The binder covered a mostly helical surface of an archaeal 4-vinyl reductase (4VR) domain-containing protein, together with a neighbouring strand and loops. Exposed aromatic and aliphatic side chains lined the helical part, and charged residues lay toward one end.

Target sequence: MGGRVSRGGEDWVLLNLESFKALLLGVWEVFSSGAYTILLFAGQRMGGRLVEYLREKGLEGEEALARGLAGFLTETGWGRFEVEFREPLTFKVYDFALYRDAGRGKWKHCALIKGIISGFFSALWGKVSCLETQCILEGDECCEFKVQRKG

Starting binder, an 82-residue miniprotein: MTEEKVLKLMREVSAVASEVVIKEDTGNDKEPVKKAKKKFKKVLKIAKEDDDDNEDAKQQLLNFLESQTNFLIDNGFLDEDD

The predicted pose of the binder on its target:
């Protein structure tokens, strides 16, 4: 049964960071600035699936799920996530993997994280506003996202 | 319609849609939304008036335009009646 990576009854696909960056850069090179919505949408699909995943791990309630998302993304190597569970709900990402190198370029790969967060809370709350209020590419210490229900 | 032209139009459509989302981060400005509506309408007209027999390329553009429109609707930037 070669070609599978399984851990804890779950199937995984392993990519080194440079291969993952190359995948994303391919999308940016084809669509230029237009890739932002494409990656945001892709992230929203991932985020929605992560709600079900975390619930299957036994997490229940909005705060546990929010901290679980931050923990999952941290443990799987996206960066160091911190959650401020208050109004507005705030996520901070330090040492974001896709911005870690000097060759981070001009592309806002954080569209993908913005999508994951917005998709996750859309699955919990319905329509949400997810605003990126700080960005490592713009010289900030972290990428920061604030989430609120719309309407 | 050539595949090269389809790609160019898809880049233009997604660029204005991306601007809508990016500009929301800094304020409640409706100019990006108006710009996106105008571009979507123009690209739709170009696709529908094209008499080229490459229907696959034309359909890819129409599908992409619909996807970007639905994305903005789902995220509250457009009404379904727009």
């Amino acid at each position: 049964m070669g070609g599978r990576v399984s851990r804890g009854g779950e199937d995984w696909v392993l990519l080194n960071l440079e291969s993952f960056k190359a995948l994303l850069l391919g999308v940016w090179e084809v669509f230029s600035s237009g890739a932002y919505t494409i990656l945001l949408f892709a992230g929203q699909r991932m985020g929605g699936r992560l709600v079900e995943y975390l619930r299957e791990k036994g997490l229940e309630g909005e705060e546990a799920l929010a901290r679980g998302l931050a923990g999952f993304l941290t443990e799987t190597g996206w960066g160091r996530f911190e959650v401020e569970f208050r109004e507005p709900l705030t996520f901070k990402v330090y040492d974001f993997a896709l911005y870690r190198d000097a060759g981070r370029g001009k592309w806002k790969h954080c569209a993908l994280i913005k999508g994951i967060i917005s998709g996750f809370f859309s699955a919990l709350w319905g329509k949400v506003s997810c605003l990126e209020t700080q960005c490592i590419l713009e010289g900030d210490e972290c990428c920061e996202f604030k989430v609120q229900r719309k309407g | 319609m050539t595949e090269e032209k389809v790609l160019k139009l898809m880049r233009e459509v997604s660029a204005v849609a991306s601007e809508v989302v990016i500009k929301e981060d800094t304020g409640n400005d409706k100019e990006p939304v108006k710009k996106a509506k105008k571009k979507f309408k123009k690209v739709l007209k170009i696709a529908k008036e094209d008499d080229d027999d490459n229907e696959d390329a034309k359909q890819q553009l129409l599908n992409f335009l619909e996807s970007q429109t639905n994305f903005l609707i789902d995220n509250g930037f457009l009404d379904e009646d727009d």

All structures and binding effects described here were computed, and none was measured in an experiment.

The binder met the target through helices 1 and 3. Helix 1 ran from the target's V30 and F31, past Y36, to K114 and E132, while helix 3 lay against the target's F31, T37, I38, L40, F41 and Q44. Each round made one or more swaps in the running best and was compared with it.

## Round 1: R11M

R11M ranked lower than the starting design. In helix 1, R11 had donated a hydrogen bond to the backbone of target V30 and rested against F31. Methionine is long and flexible but has no donor group, which may explain why the variant could not be placed reliably on the target.

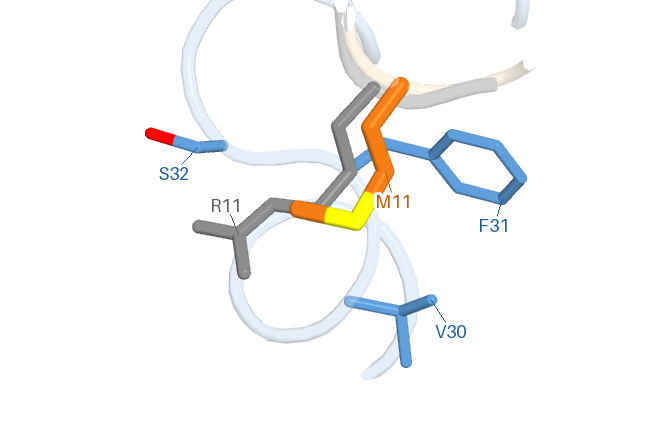
R11M near target V30, F31 and S32, with the old side chain gray, the new one orange and target residues blue. The close-ups each come from a single predicted structure, whose polar contacts are dashed; only those that persist from model to model count as bonds in the text.

## Round 2: R11N

R11N also ranked lower, and its binding position was uncertain. Asparagine can donate hydrogen bonds, but it was probably too short to reach the target's V30 backbone and cover F31 as arginine had.

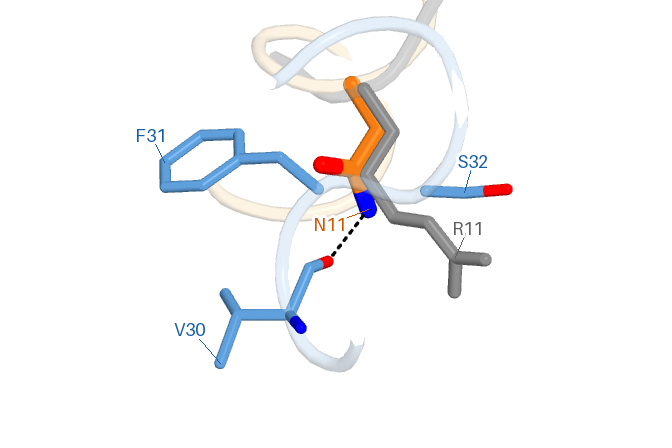
R11N beside target V30, F31 and S32.

## Round 3: R11F/I22M

The pair R11F/I22M ranked lower, with no dependable placement. Phenylalanine removed the donor to target V30, while methionine replaced the branched helix 1 side chain that had touched target Y36. Their effects could not be separated, and R11 and I22 both stayed.

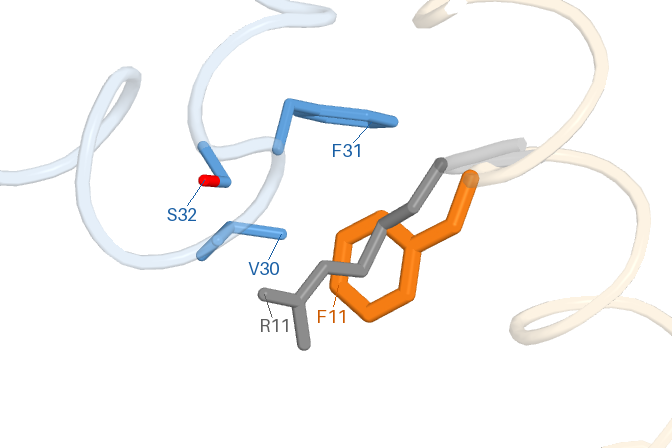
R11F with target V30, F31 and S32.

## Round 4: N75D

With N75D, the design ranked lower. In helix 3, N75 had hydrogen bonded to target Q44 and, through a backbone bond, to K150. The variant's position was unresolved, but exchanging the amide for a charged group that only accepts hydrogen bonds may have spoiled the pairing with Q44.

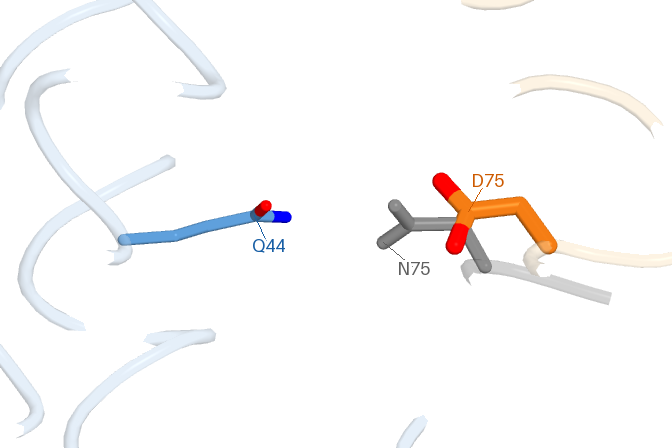
N75D next to target Q44.

## Round 5: T26K

T26K ranked higher and became the running best. T26 in helix 1 had made no lasting contact, whereas the longer, positive lysine formed a salt bridge with E138 in a target loop. That gain apparently outweighed the loss of the bridge between binder E24 and target K150.

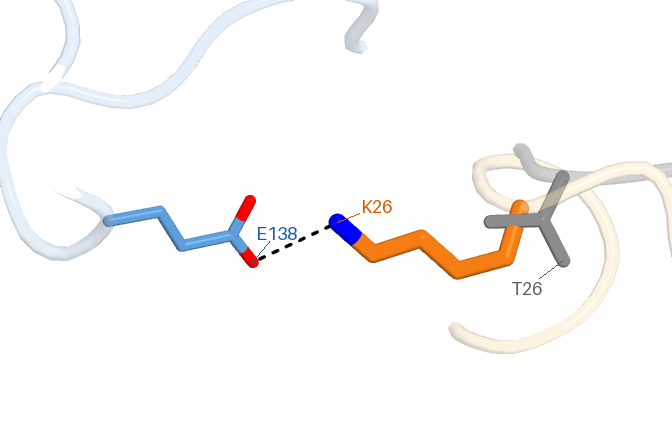
T26K and target E138.

## Round 6: K30E

K30E ranked below the running best. Neither side chain at this helix 2 position made steady contact with the target, although binder S18 stopped resting against target Y36. The contacts did not clearly explain the drop, and the charge reversal may have acted indirectly.

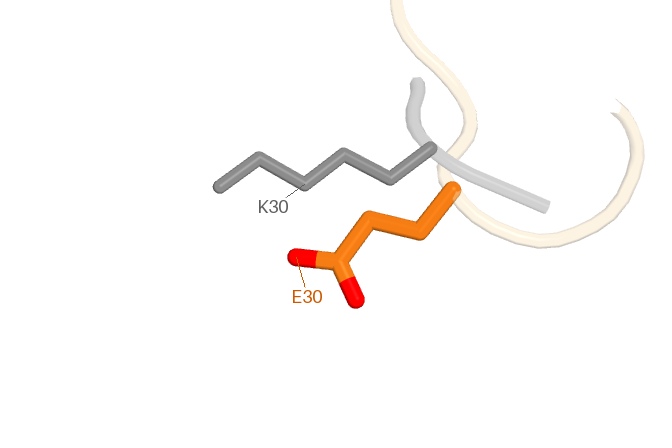
K30E, with no target residue near enough to be drawn.

## Round 7: L7N

L7N left the ranking about level and was not kept. L7 in helix 1 had only grazed target V30, and asparagine made no stable contact, so this peripheral position seemed to contribute little.

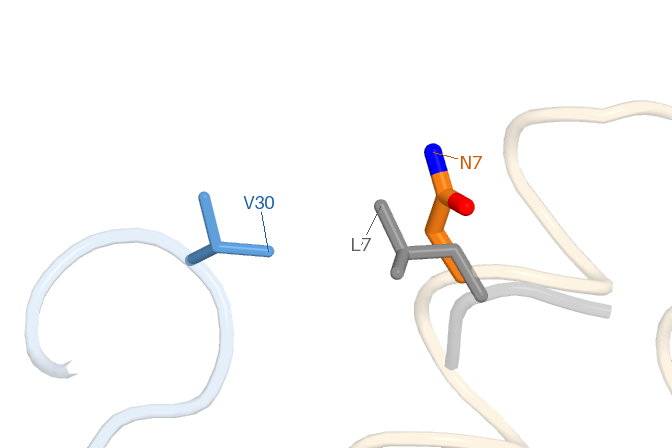
L7N near target V30.

## Round 8: K26G/Q68L

Together, K26G/Q68L ranked far lower and left the binder's position in doubt. Glycine removed the salt bridge to target E138 and tends to destabilize helices. Leucine, in helix 3, could not make the hydrogen bond Q68 had formed with target T37. Either swap could have contributed.

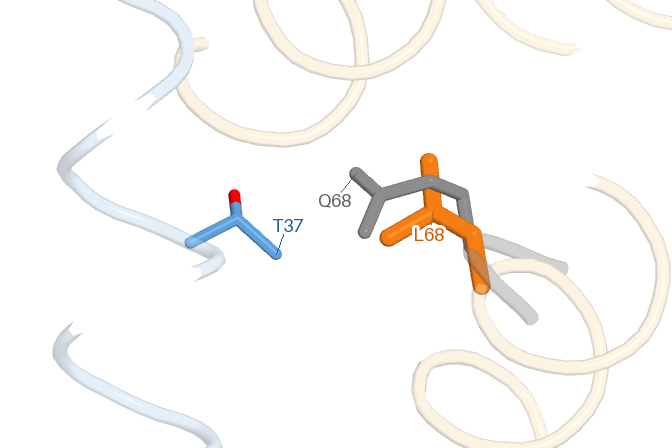
Q68L beside target T37.

## Round 9: A17Q

A17Q ranked far lower. The small A17 of helix 1 had just brushed target T37, and the glutamine variant gave no trustworthy arrangement. A light contact evidently need not mean spare room, since a longer side chain here may have held the helix off the surface.

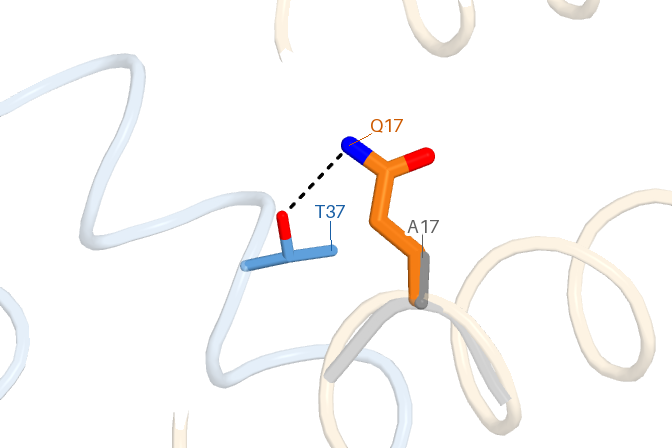
A17Q next to target T37.

## Round 10: A17K/E24N

The design carrying A17K/E24N ranked far lower and could not be positioned with confidence. Lysine again put a long side chain near target T37, while asparagine shortened and neutralized the helix 1 residue that had lain against target L131. Crowding at position 17 would fit round 9, but E24N may have shared responsibility.

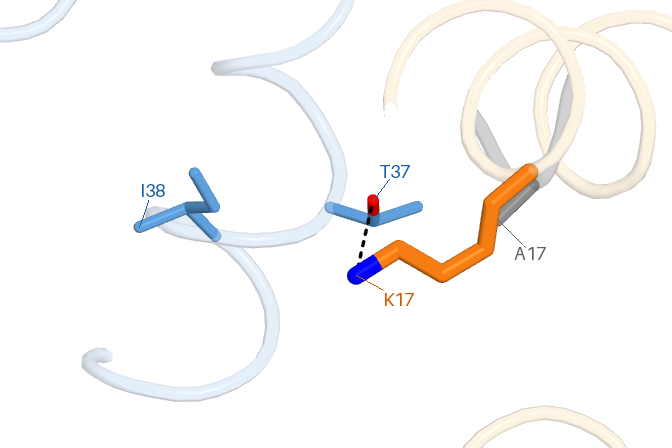
A17K with target T37 and I38.

## Round 11: F64Y/N75H

F64Y/N75H ranked far lower, and no reliable complex emerged. Tyrosine added a hydroxyl to a helix 3 ring that had met the hydrophobic target residue F31. Histidine put a bulkier ring where N75 had bonded to target Q44 and K150. Neither swap was tested alone.

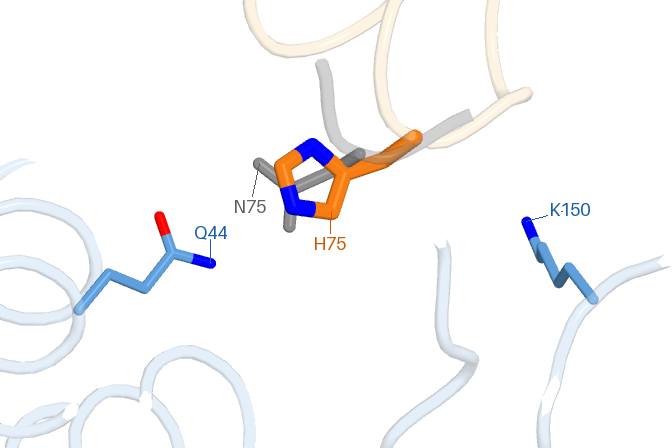
N75H near target Q44 and K150.

## Round 12: F71L

On its own, F71L ranked lower. Leucine at this helix 3 position touched the same target residues as phenylalanine: T37, L40 and F41. The identity of the contacts therefore did not explain the result, though the larger ring plausibly covered this hydrophobic patch more fully.

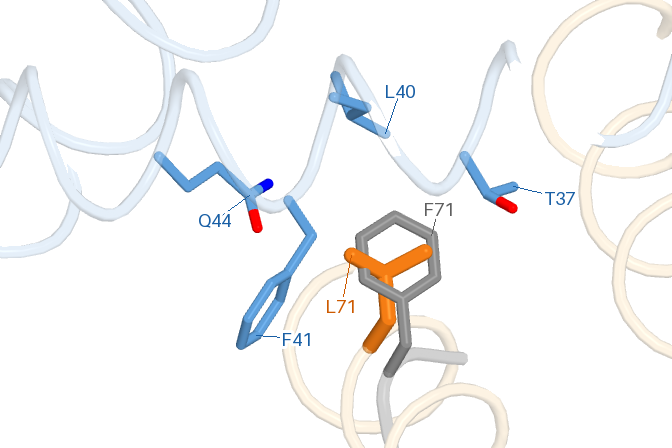
F71L among target T37, L40, F41 and Q44.

## Round 13: D25H

D25H ranked far lower. In helix 1, D25 had formed a salt bridge with target K114 and a hydrogen bond to the backbone of E132, despite lying close to that residue's negative charge. Histidine lacks the carboxylate that served both interactions, a likely reason the variant's placement became uncertain.

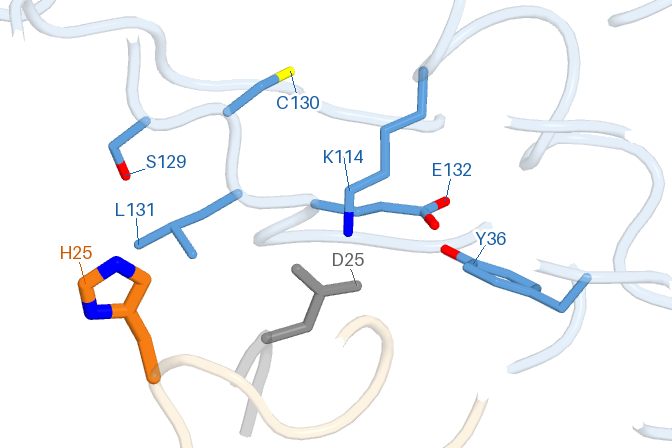
D25H laid onto the earlier design's pose, with target Y36, K114 and S129 to E132.

## Round 14: Q68F

Q68F ranked far below the running best, with no well-defined binding position. The swap removed the hydrogen bond to target T37 and introduced a bulky ring. As with leucine in round 8, a hydrophobic side chain may have fitted poorly beside the threonine hydroxyl.

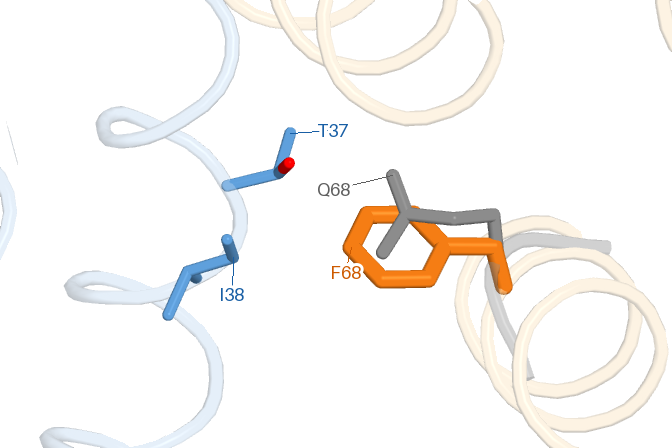
Q68F beside target T37 and I38.

## Round 15: D25K

The charge reversal D25K ranked far lower, and its placement was also doubtful. Lysine might have complemented target E132, but it would have faced a like charge at K114 and could not accept a backbone hydrogen bond. Those interactions seemed to matter more than the repulsion between D25 and E132.

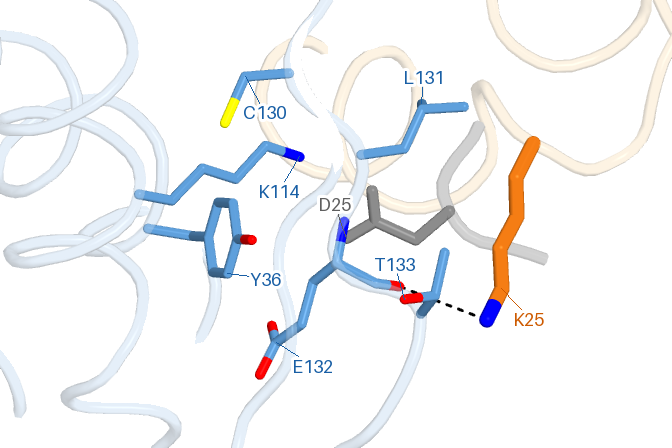
D25K with target Y36, K114 and C130 to T133.

## Round 16: V21F

V21F ranked far higher and became the new running best. Like valine, phenylalanine in helix 1 lay against target Y36 and L40, but its ring probably filled that hydrophobic site better. The position also gained a backbone hydrogen bond with target K114.

Nearby contacts shifted as well. Binder A17 settled against target T37, E24 regained its salt bridge with target K150, and F71 exchanged contact with target T37 for Q44.

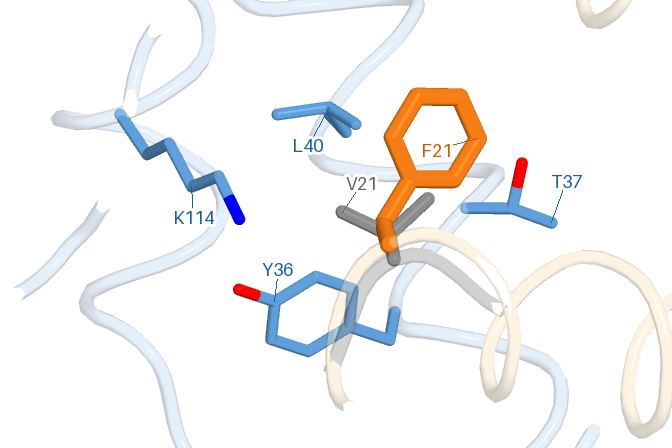
V21F among target Y36, T37, L40 and K114.

## Round 17: K26R/Q68N

Although both swaps were conservative, K26R/Q68N ranked far lower. Arginine kept the salt bridge with target E138 but came near the positive K108. The shorter asparagine only skimmed target T37 instead of hydrogen bonding to it, and binder F64 lost contact with target I38. Repulsion and looser helix 3 packing were both plausible causes.

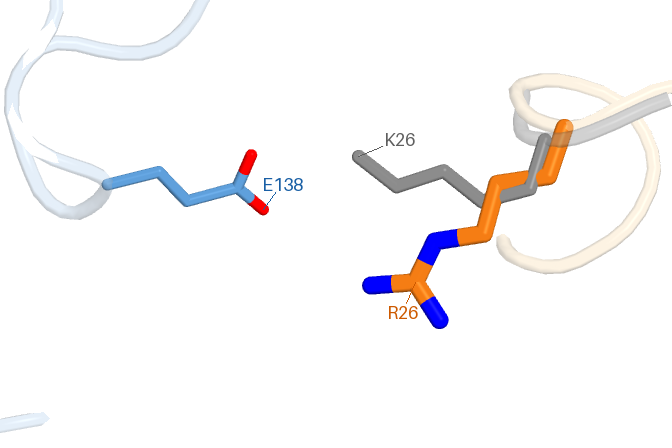
K26R and target E138.

## Round 18: D29P/S67Q

D29P/S67Q ranked higher, and both swaps entered the running best. Position 29 in helix 2 stayed clear of the target, while Q67 in helix 3 made a glancing contact with target F41 that serine had not. Hydrogen bonds were lost between binder Q68 and target T37 and, through the backbone, between binder I73 and target K127.

The contacts did not account for the gain. Proline may have stiffened the start of helix 2, but neither swap could be credited alone. The bond from Q68 to T37 was evidently dispensable in this design.

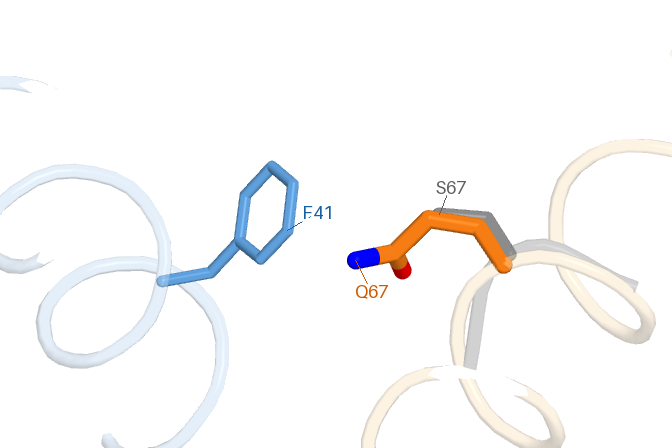
S67Q near target F41.

## Round 19: D25I/K26R

D25I/K26R ranked far lower. Isoleucine still touched target E132 but lost the hydrogen bond to its backbone, the salt bridge with K114 and the contact with L131. Arginine preserved the bridge to target E138. Losing the carboxylate was the likelier cause, given rounds 13 and 15, although K26R was never tested alone.

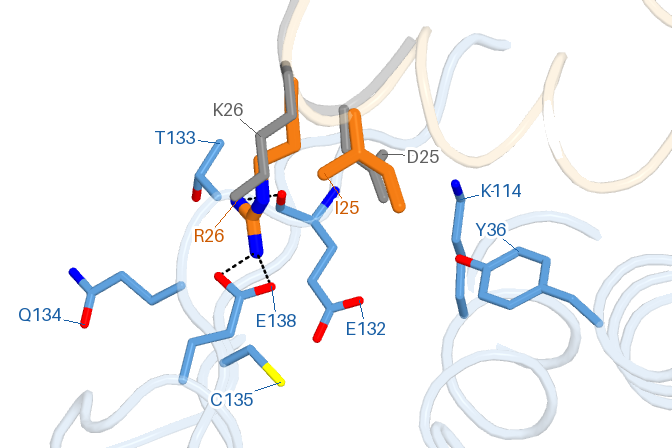
D25I/K26R with target Y36, K114, E132 to C135 and E138.

## The final design

The best design overall came from round 18 and carried V21F/T26K/D29P/S67Q. It ranked far higher than the start, and its interface was predicted with confidence.

Final sequence: MTEEKVLKLMREVSAVASEVFIKEDKGNPKEPVKKAKKKFKKVLKIAKEDDDDNEDAKQQLLNFLEQQTNFLIDNGFLDEDD

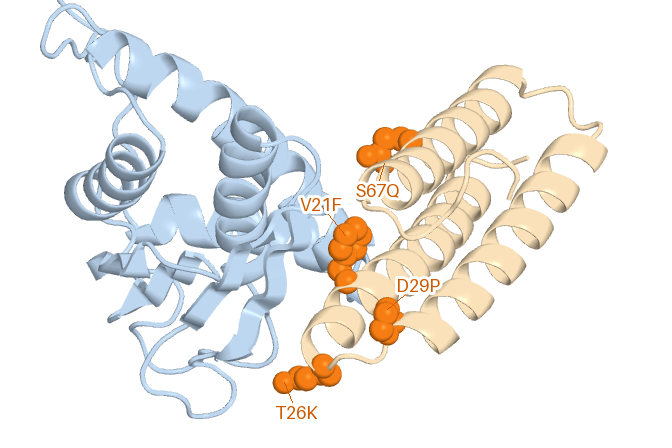
The final complex, with the target pale blue, the binder pale orange and side chains that differ from the start as orange spheres.

## What the target wants from a binder

The predictions favored aromatic side chains on the central hydrophobic patch, with binder F21 against target Y36 and L40, and F71 against L40, F41 and Q44. At one end they favored R11, long enough to cover target F31 and bond to the V30 backbone. At the other they favored a carboxylate at position 25 for target K114 and the E132 backbone, beside K26 for E138.

Between these anchors, the favored designs kept a small A17 against target T37 and retained Q68 and N75, although the side-chain hydrogen bonds of the latter two did not persist. Binder M10, S14, S18, I22, E24 and F64 completed the interface but were never varied alone.

The predictions disfavored replacing R11 or D25, lengthening position 17, shrinking F71, putting a bulky hydrophobic residue at 68, and placing an acid at 30 or 75.